The binder covers one face of a DUF3194 domain-containing protein from Thermofilum, where a helix lies beside a strand and the loop that follows it. This surface mixes nonpolar side chains with charged ones, most of them acidic.

Target sequence: MLADLTEKKAEAVLNEAERLVREIVELLESRLGVDSKLEIVAKVEVDLDWPYTLTVETEASSRSYPRRDLEETINKVVDEALERASQRLKAQGLEVLP

The binder is a nanobody, with this starting sequence: QVQLQESGGGLVQAGGSLRLSCTVSGRIDDSDGSGWFRQAAGKGREFVAAMLWGVELEYHTDSVKGRFTISKDSAKNTMYLQMNSLKPEDTAVYYCAHKASGILGPHESDVDNWGQGTQVTVSS

Modelled complex:
């Protein structure tokens, strides 16, 4: 039974990590617009030992946006996506640490 | 169904490095996952690391954290495992694993397709 709960927790975290990386890219494309000179890199890495740690690395570049505005948009998108993922994990009964 | 072929195994001294390759034959969908398991003599197969083909998601077990890096070359349908700072405890047969249309879970029962394995031996 404990092994089953641990397996379901790992699966839940990995599913949310996939959703997280997809949401970050989608939100950035929506807010920044998509053109041939906008490059977005969002990567999520998961450490599968308790406590499960998700690390988000996000970069984007554009000739159309000032660097400060771009960084602010990235930070807002990442924060929003992380908050949504945290809420979904909590709704599944997982304790999410700050 | 896809077929998997590993390469890059061998004998290396502790502290050394190896890079394993796994070529996936057939078409890979963005939702597919691939990864590596290993089996030491007398033990069950254990999860090492995995990734998704369509997004930048990578995950690994604690025992290889900071030493092993998984990566991909989608143009070549090839996944890599870069193994650095190798220890004798890393000695095992390394298996490429693939899951169609899903995240490759950390348990061997989640795997749809296996490679035949490649031996990695780390001497002290």
């Amino acid at each position: 039974m404990l092994a089953d709960l641990t397996e379901k927790k790992a699966e839940a975290v990995l599913n949310e990590a996939e959703r997280l990386v997809r949401e970050i890219v989608e939100l950035l494309e929506s807010r920044l617009g998509v053109d041939s000179k906008l490059e977005i890199v969002a990567k999520v890495e998961v450490d599968l030992d308790w406590p499960y740690t998700l690390t988000v690395e996000t970069e984007a570049s554009s000739r159309s946006y000032p660097r400060r505005d771009l960084e602010e948009t990235i930070n807002k998108v990442v924060d929003e996506a992380l908050e949504r993922a945290s809420q979904r994990l909590k709704a599944q009964g997982l304790e999410v640490l700050p | 169904q896809v077929q998997l072929q590993e390469s890059g195994g061998g004998l290396v001294q502790a502290g050394g490095s190896l890079r394993l390759s796994c070529t996936v034959s057939g078409r890979i969908d963005d939702s597919d996952g691939s990864g590596w398991f290993r089996q030491a003599a007398g033990k069950g197969r254990e999860f090492v690391a995995a990734m998704l083909w369509g997004v930048e998601l990578e995950y690994h077990t604690d025992s290889v954290k900071g030493r092993f890096t998984i990566s991909k070359d989608s143009a070549k349908n090839t996944m890599y495992l870069q193994m650095n700072s190798l220890k004798p405890e890393d000695t095992a047969v390394y298996y490429c694993a693939h899951k169609a249309s899903g995240i490759l879970g950390p348990h061997e029962s989640d795997v749809d397709n296996w490679g035949q394995g490649t031996q990695v031996t780390v001497s002290s």

Residues are numbered sequentially along each chain, not by an antibody scheme. All structures and effects on binding described here are computed predictions, not experimental measurements. Each variant is made from the running best, initially the starting design, and is compared with it.

Problem: Binder E56, in CDR2, lies against target K43 and forms a backbone hydrogen bond with target V44. What does E56G do?

Solution: It is predicted to stabilize the complex and becomes the running best. G56 gives up the K43 contact but keeps the backbone bond, and binder H107 gains a hydrogen bond to target E7. The backbone seems to matter more here than the side chain, and glycine may let it settle more easily against the target strand.

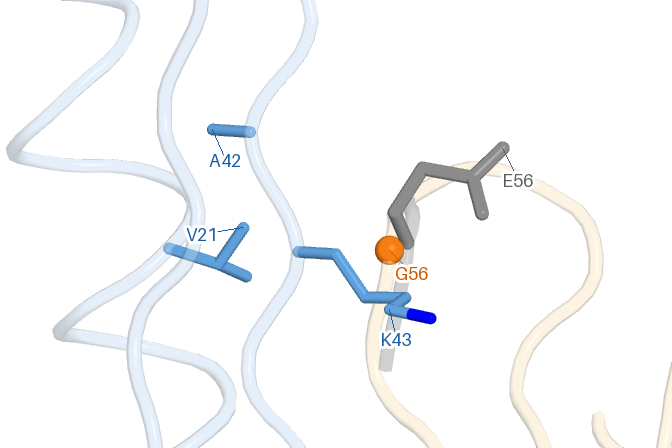
E56G is shown near target V21, A42 and K43, with the old side chain gray, the new residue orange and target residues blue. The close-ups each come from a single predicted structure, whose polar contacts are dashed; the discussion ignores those that don't recur across predictions.

Problem: In CDR3, binder I103 rests on L14, N15 and E18 of the target helix. How does I103L fare?

Solution: Strong destabilization is predicted, and the binder has no reliable placement. Both side chains are nonpolar and equal in size, so the position of the branch may matter to the fit.

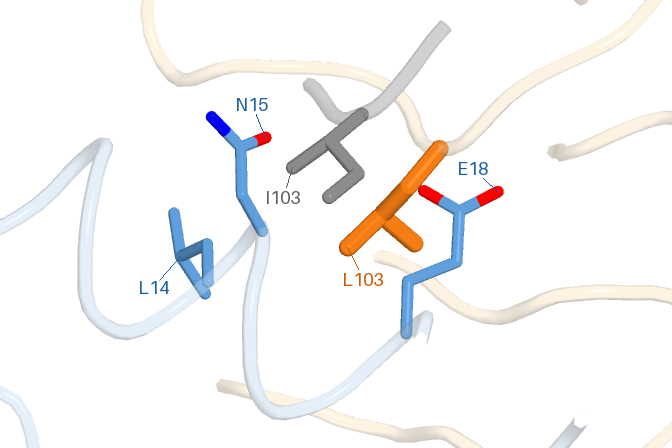
I103L is shown beside target L14, N15 and E18.

Problem: In the binder's CDR2, L52 touches target E18, G56 bonds to the backbone of target V44, and Y59 covers target L14, V46 and L48. What follows from L52V/G56Y/Y59K?

Solution: The variant is predicted to destabilize the complex greatly, and no trustworthy pose emerges. A lysine charge on a nonpolar patch is one plausible cause, but the three effects cannot be separated.

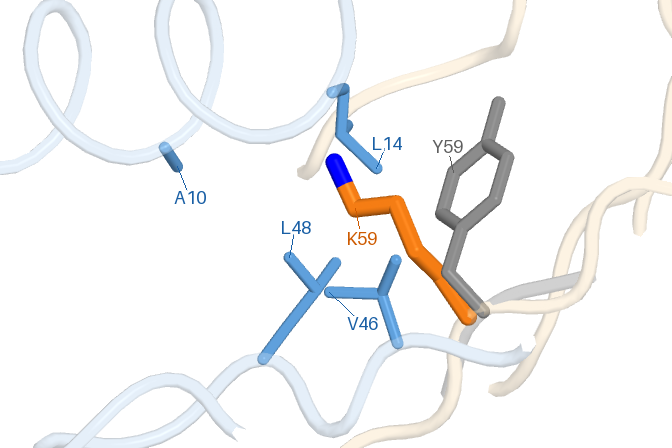
Y59K is laid onto the earlier pose, with target A10, L14, V46 and L48.

Problem: Binder L52 leans on E18 of the target helix. What is the effect of L52S?

Solution: The complex is predicted to be much less stable, with the binder's position left uncertain. Serine is probably too short to replace leucine's contact with E18.

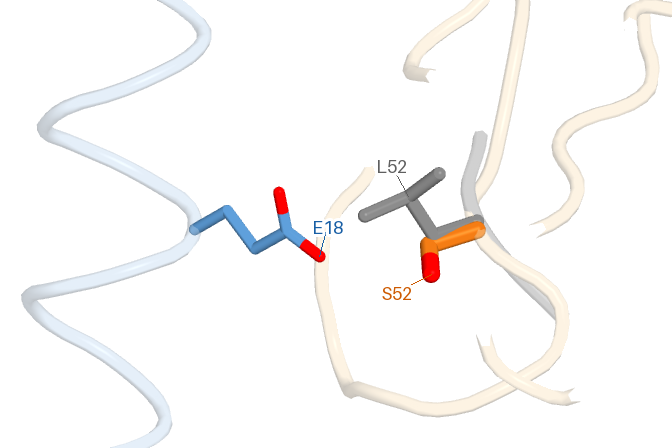
L52S is shown next to target E18.

Problem: Binder S31, in CDR1, has no lasting contact with the target. What does S31D do?

Solution: Predicted stability is essentially unchanged, and the mutation is not kept. D31 forms a salt bridge with target R22, but such a pair may only just repay the cost of drawing both charges away from water.

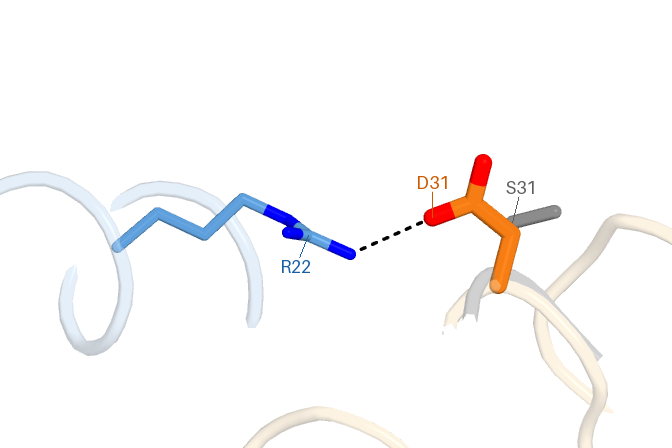
S31D is shown with target R22.

Problem: The ring of binder Y59 lies across target L14, V46 and L48. How does Y59V compare?

Solution: It is predicted to destabilize the complex. V59 touches the same residues and binder P106 gains contact with target L48, but binder H60 stops packing against target E45. Valine probably fills the space between helix and strand less fully than the ring.

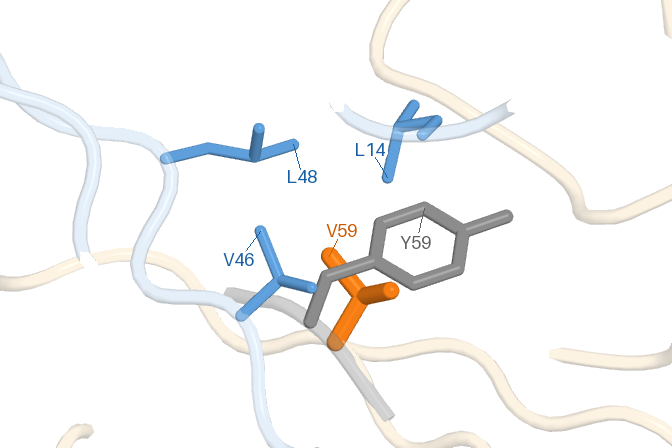
Y59V is shown among target L14, V46 and L48.

Problem: Binder L52 touches target E18, binder L57 in CDR2 sits against target A17, E18 and V44, and binder I103 meets target L14, N15 and E18. What happens with L52I/L57F/I103R?

Solution: Together they are predicted to destabilize the complex. I52 still touches E18, while F57 keeps A17 and E18 and trades V44 for target L14 and V46. R103 forms salt bridges with target E11 and E18 and a hydrogen bond to N15. These seemingly favorable contacts do not explain the loss.

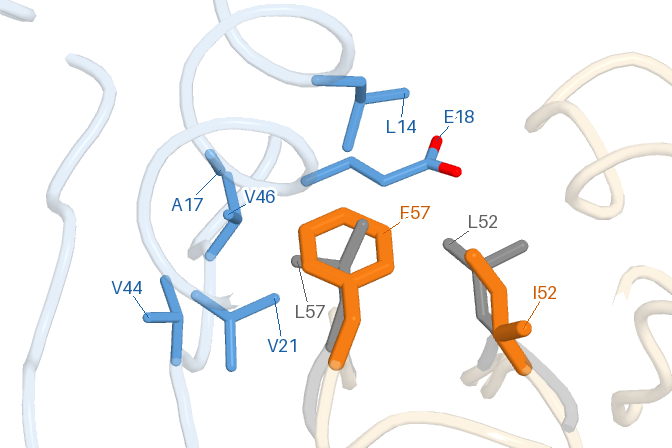
L57F and L52I are shown with target L14, A17, E18, V21, V44 and V46.

Problem: Binder G56 meets the target only through its backbone bond to V44. What does G56L do?

Solution: A large destabilization is predicted, without a dependable bound arrangement. Since glycine also outperforms glutamate, this position may have little room for a side chain or need glycine's backbone freedom.

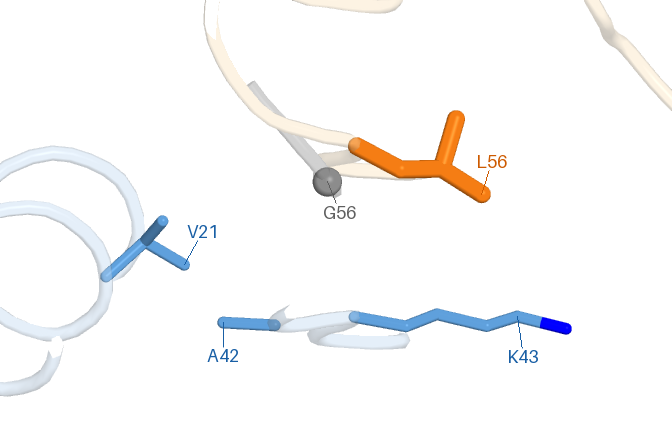
G56L is shown near target V21, A42 and K43.

Problem: Binder L57 contacts target A17, E18 and V44, binder I103 contacts target L14, N15 and E18, and binder D110 in CDR3 lies near the like charge of target E11. How does L57V/I103E/D110E fare?

Solution: It is predicted to destabilize the complex severely, and the binder cannot be placed with confidence. Shortening residue 57 and adding an acid near E18 could both contribute, while residue 110 stays negative.

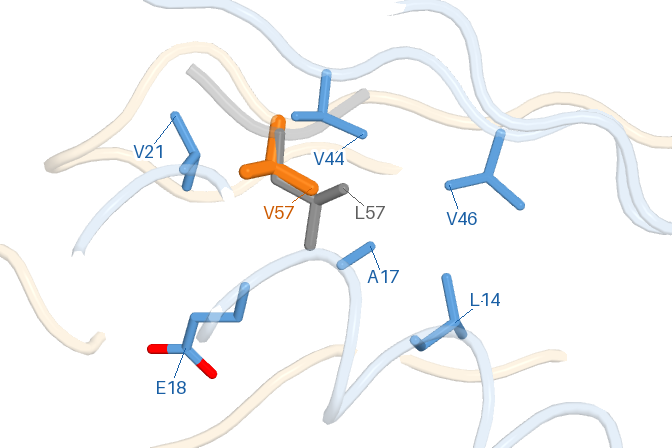
L57V is laid onto the earlier pose, with target L14, A17, E18, V21, V44 and V46.

Problem: Binder L57 and Y59 both span the target's helix and strand, and binder D110 is close to target E11. What follows from L57Q/Y59D/D110N?

Solution: The prediction is a far less stable complex with no well-defined pose. Any relief from removing the charge at 110 is probably outweighed by putting polar groups on the target's nonpolar patch.

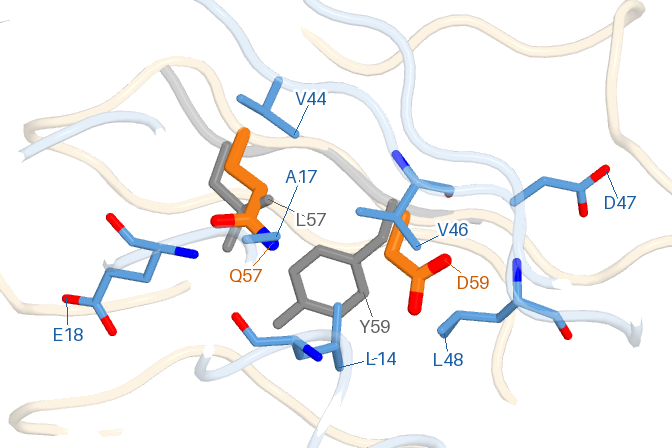
L57Q and Y59D are laid onto the earlier pose, with target L14, A17, E18, V44, V46, D47 and L48.

Problem: Binder L52 offers a nonpolar side chain to target E18. What is the effect of L52N?

Solution: This is predicted to destabilize the complex greatly. N52 only grazes E18, and binder H107 loses its hydrogen bond to target E7. As with serine, a short polar side chain seems unable to engage E18 well.

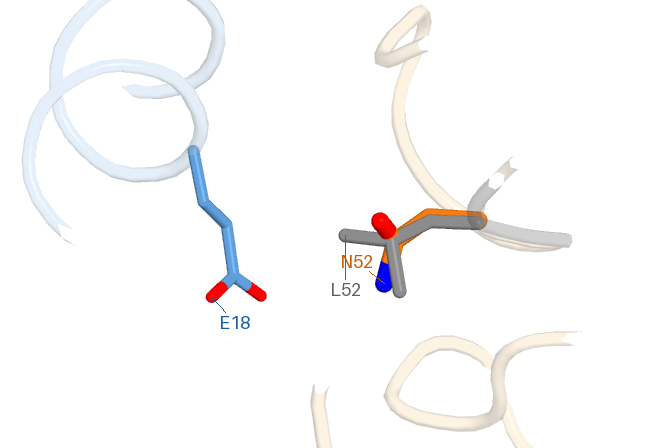
L52N is shown beside target E18.

Problem: Binder L52 touches target E18, and binder A100 in CDR3 has no stable contact. Binder E58, in CDR2, bonds to the backbone of target V44 and V46, packs and forms a salt bridge with K43, and lies near the like-charged E45. What does L52R/E58T/A100S do?

Solution: The variant is predicted to stabilize the complex and becomes the running best. R52 forms a salt bridge with E18, though it is near the positive target R22. T58 keeps the backbone bonds, shedding both the K43 contacts and the repulsion from E45, and S100 still has no stable contact.

Elsewhere, binder V55 gains contact with E18 and binder D62 with target D47, and binder H60 gains a hydrogen bond to E45. Binder K65 stops packing against D47, and binder H107 loses its hydrogen bond to target E7. Better charge matching is a plausible explanation, but no single mutation can take the credit.

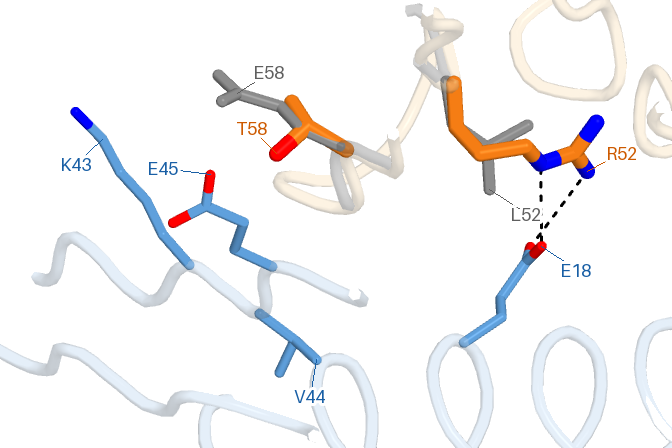
E58T and L52R are shown with target E18, K43, V44 and E45.

Problem: Binder G56 pairs with the backbone of target V44, binder L57 touches target A17, E18 and V44, and binder Y59 covers target L14, V46 and L48. How does G56P/L57N/Y59F compare?

Solution: Severe destabilization is predicted, and no convincing pose is found. Proline restricts the backbone and lacks an amide hydrogen, so it may disrupt strand pairing, while asparagine removes nonpolar surface. Y59F cannot be judged separately.

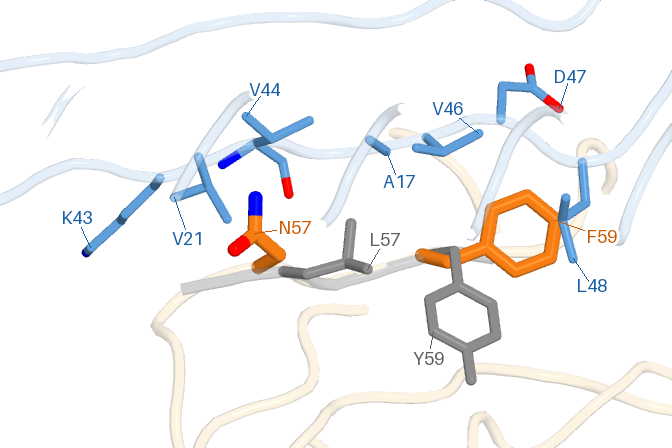
L57N and Y59F are laid onto the earlier pose, with target A17, V21, K43, V44, V46, D47 and L48.

Problem: Binder T58 makes backbone hydrogen bonds with target V44 and V46. What happens with T58K?

Solution: It is predicted to destabilize the complex strongly. K58 keeps those bonds and touches target E45, and binder H107 regains its bond to target E7. However, binder V55 loses target E18 and binder P106 loses target L48. Threonine favors strand geometry, so lysine may seat the segment less well, although the contacts hardly explain so large a loss.

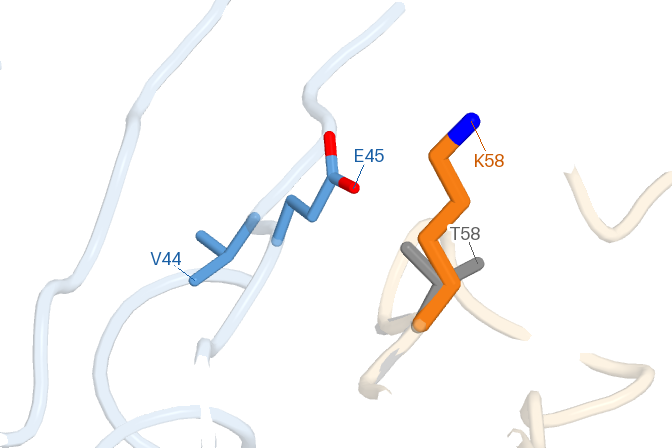
T58K is shown with target V44 and E45.

Problem: Binder L57 reaches A17 and E18 on the target helix and V44 on the strand. What does L57V do alone?

Solution: A much less stable complex is predicted. V57 touches target A17, E18 and V21 but no longer V44, and binder P106 loses target L48. Valine appears too short to bridge helix and strand.

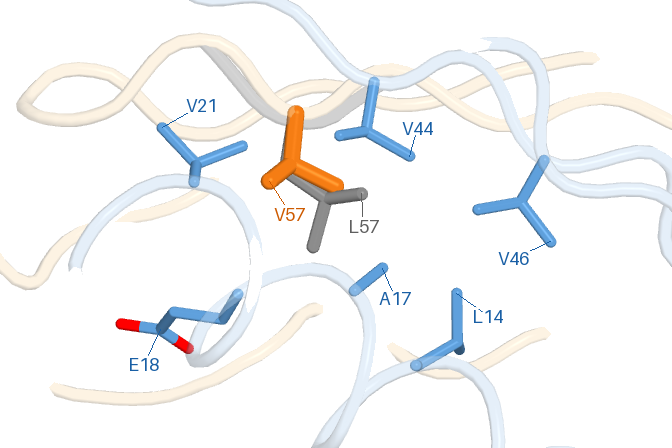
L57V is shown among target L14, A17, E18, V21, V44 and V46.

Problem: Binder G56 bonds to target V44, binder L57 lies against target A17, E18 and V44, and binder D110 is now near target E7. What follows from G56F/L57Y/D110G?

Solution: The combination is predicted to destabilize the complex greatly, leaving the binding mode unresolved. Two adjacent rings may crowd the interface, in keeping with the result for G56L, though the role of D110G is unknown.

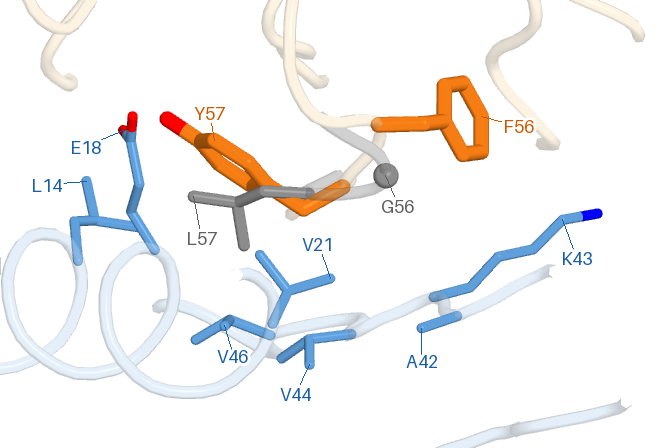
L57Y and G56F are laid onto the earlier pose, with target L14, E18, V21, A42, K43, V44 and V46.

Problem: Binder L57 touches the nonpolar A17 and V44 and the acidic E18 of the target. How does L57D fare?

Solution: It is predicted to destabilize the complex sharply, with no credible placement of the binder. Aspartate is short and would probably bury a negative charge beside E18.

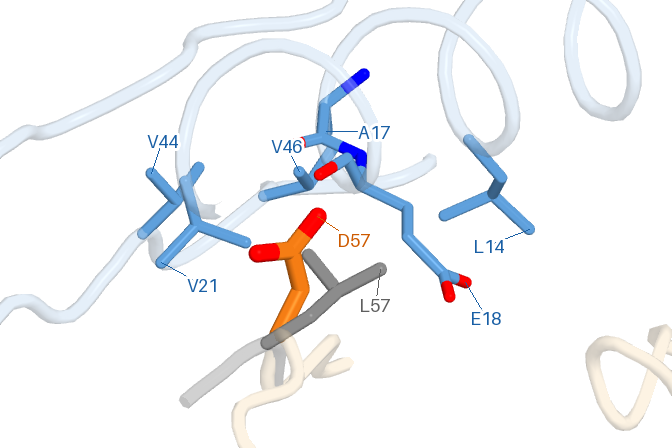
L57D is shown with target L14, A17, E18, V21, V44 and V46.

The best design overall carries L52R/E56G/E58T/A100S. It is predicted to form a far more stable complex than the starting design, with moderate confidence in the modelled interface.

Final sequence: QVQLQESGGGLVQAGGSLRLSCTVSGRIDDSDGSGWFRQAAGKGREFVAAMRWGVGLTYHTDSVKGRFTISKDSAKNTMYLQMNSLKPEDTAVYYCAHKSSGILGPHESDVDNWGQGTQVTVSS

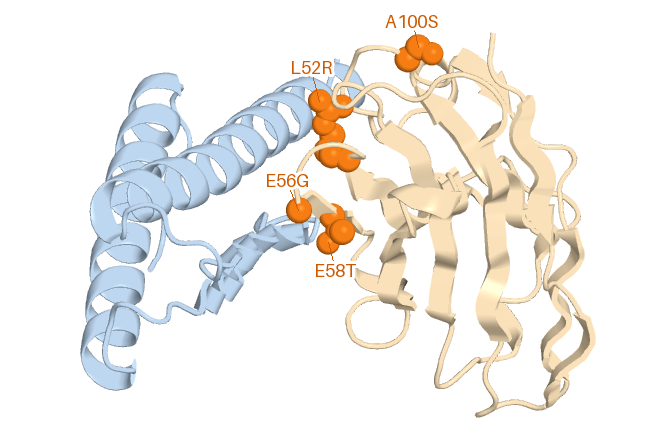
The whole final complex is shown with the target pale blue, the binder pale orange and the side chains that differ from the start as orange spheres.

The predictions favor a binder that pairs backbone to backbone with target V44, V46 and L48 through its residues 56, 58 and 60. Glycine does best among the residues tried at 56, and threonine at 58 belongs to the best combination. Binder L57 and Y59 supply the nonpolar bulk that links the target's helix and strand, with leucine's reach preferred at 57 and tyrosine's ring at 59. Binder F47, V55, H60, D62, K65, P106 and H107 add contacts but remain untested.

Along the target helix, the predictions favor isoleucine at binder position 103 and a side chain at 52 long enough to engage target E18, with arginine succeeding in the company of E58T/A100S. They disfavor bulk at 56, short polar residues at 52, smaller or charged residues at 57 and 59, and lysine at 58. An added salt bridge does not ensure a predicted gain, so the better prospect is to adjust charges while preserving the strand pairing and nonpolar fit.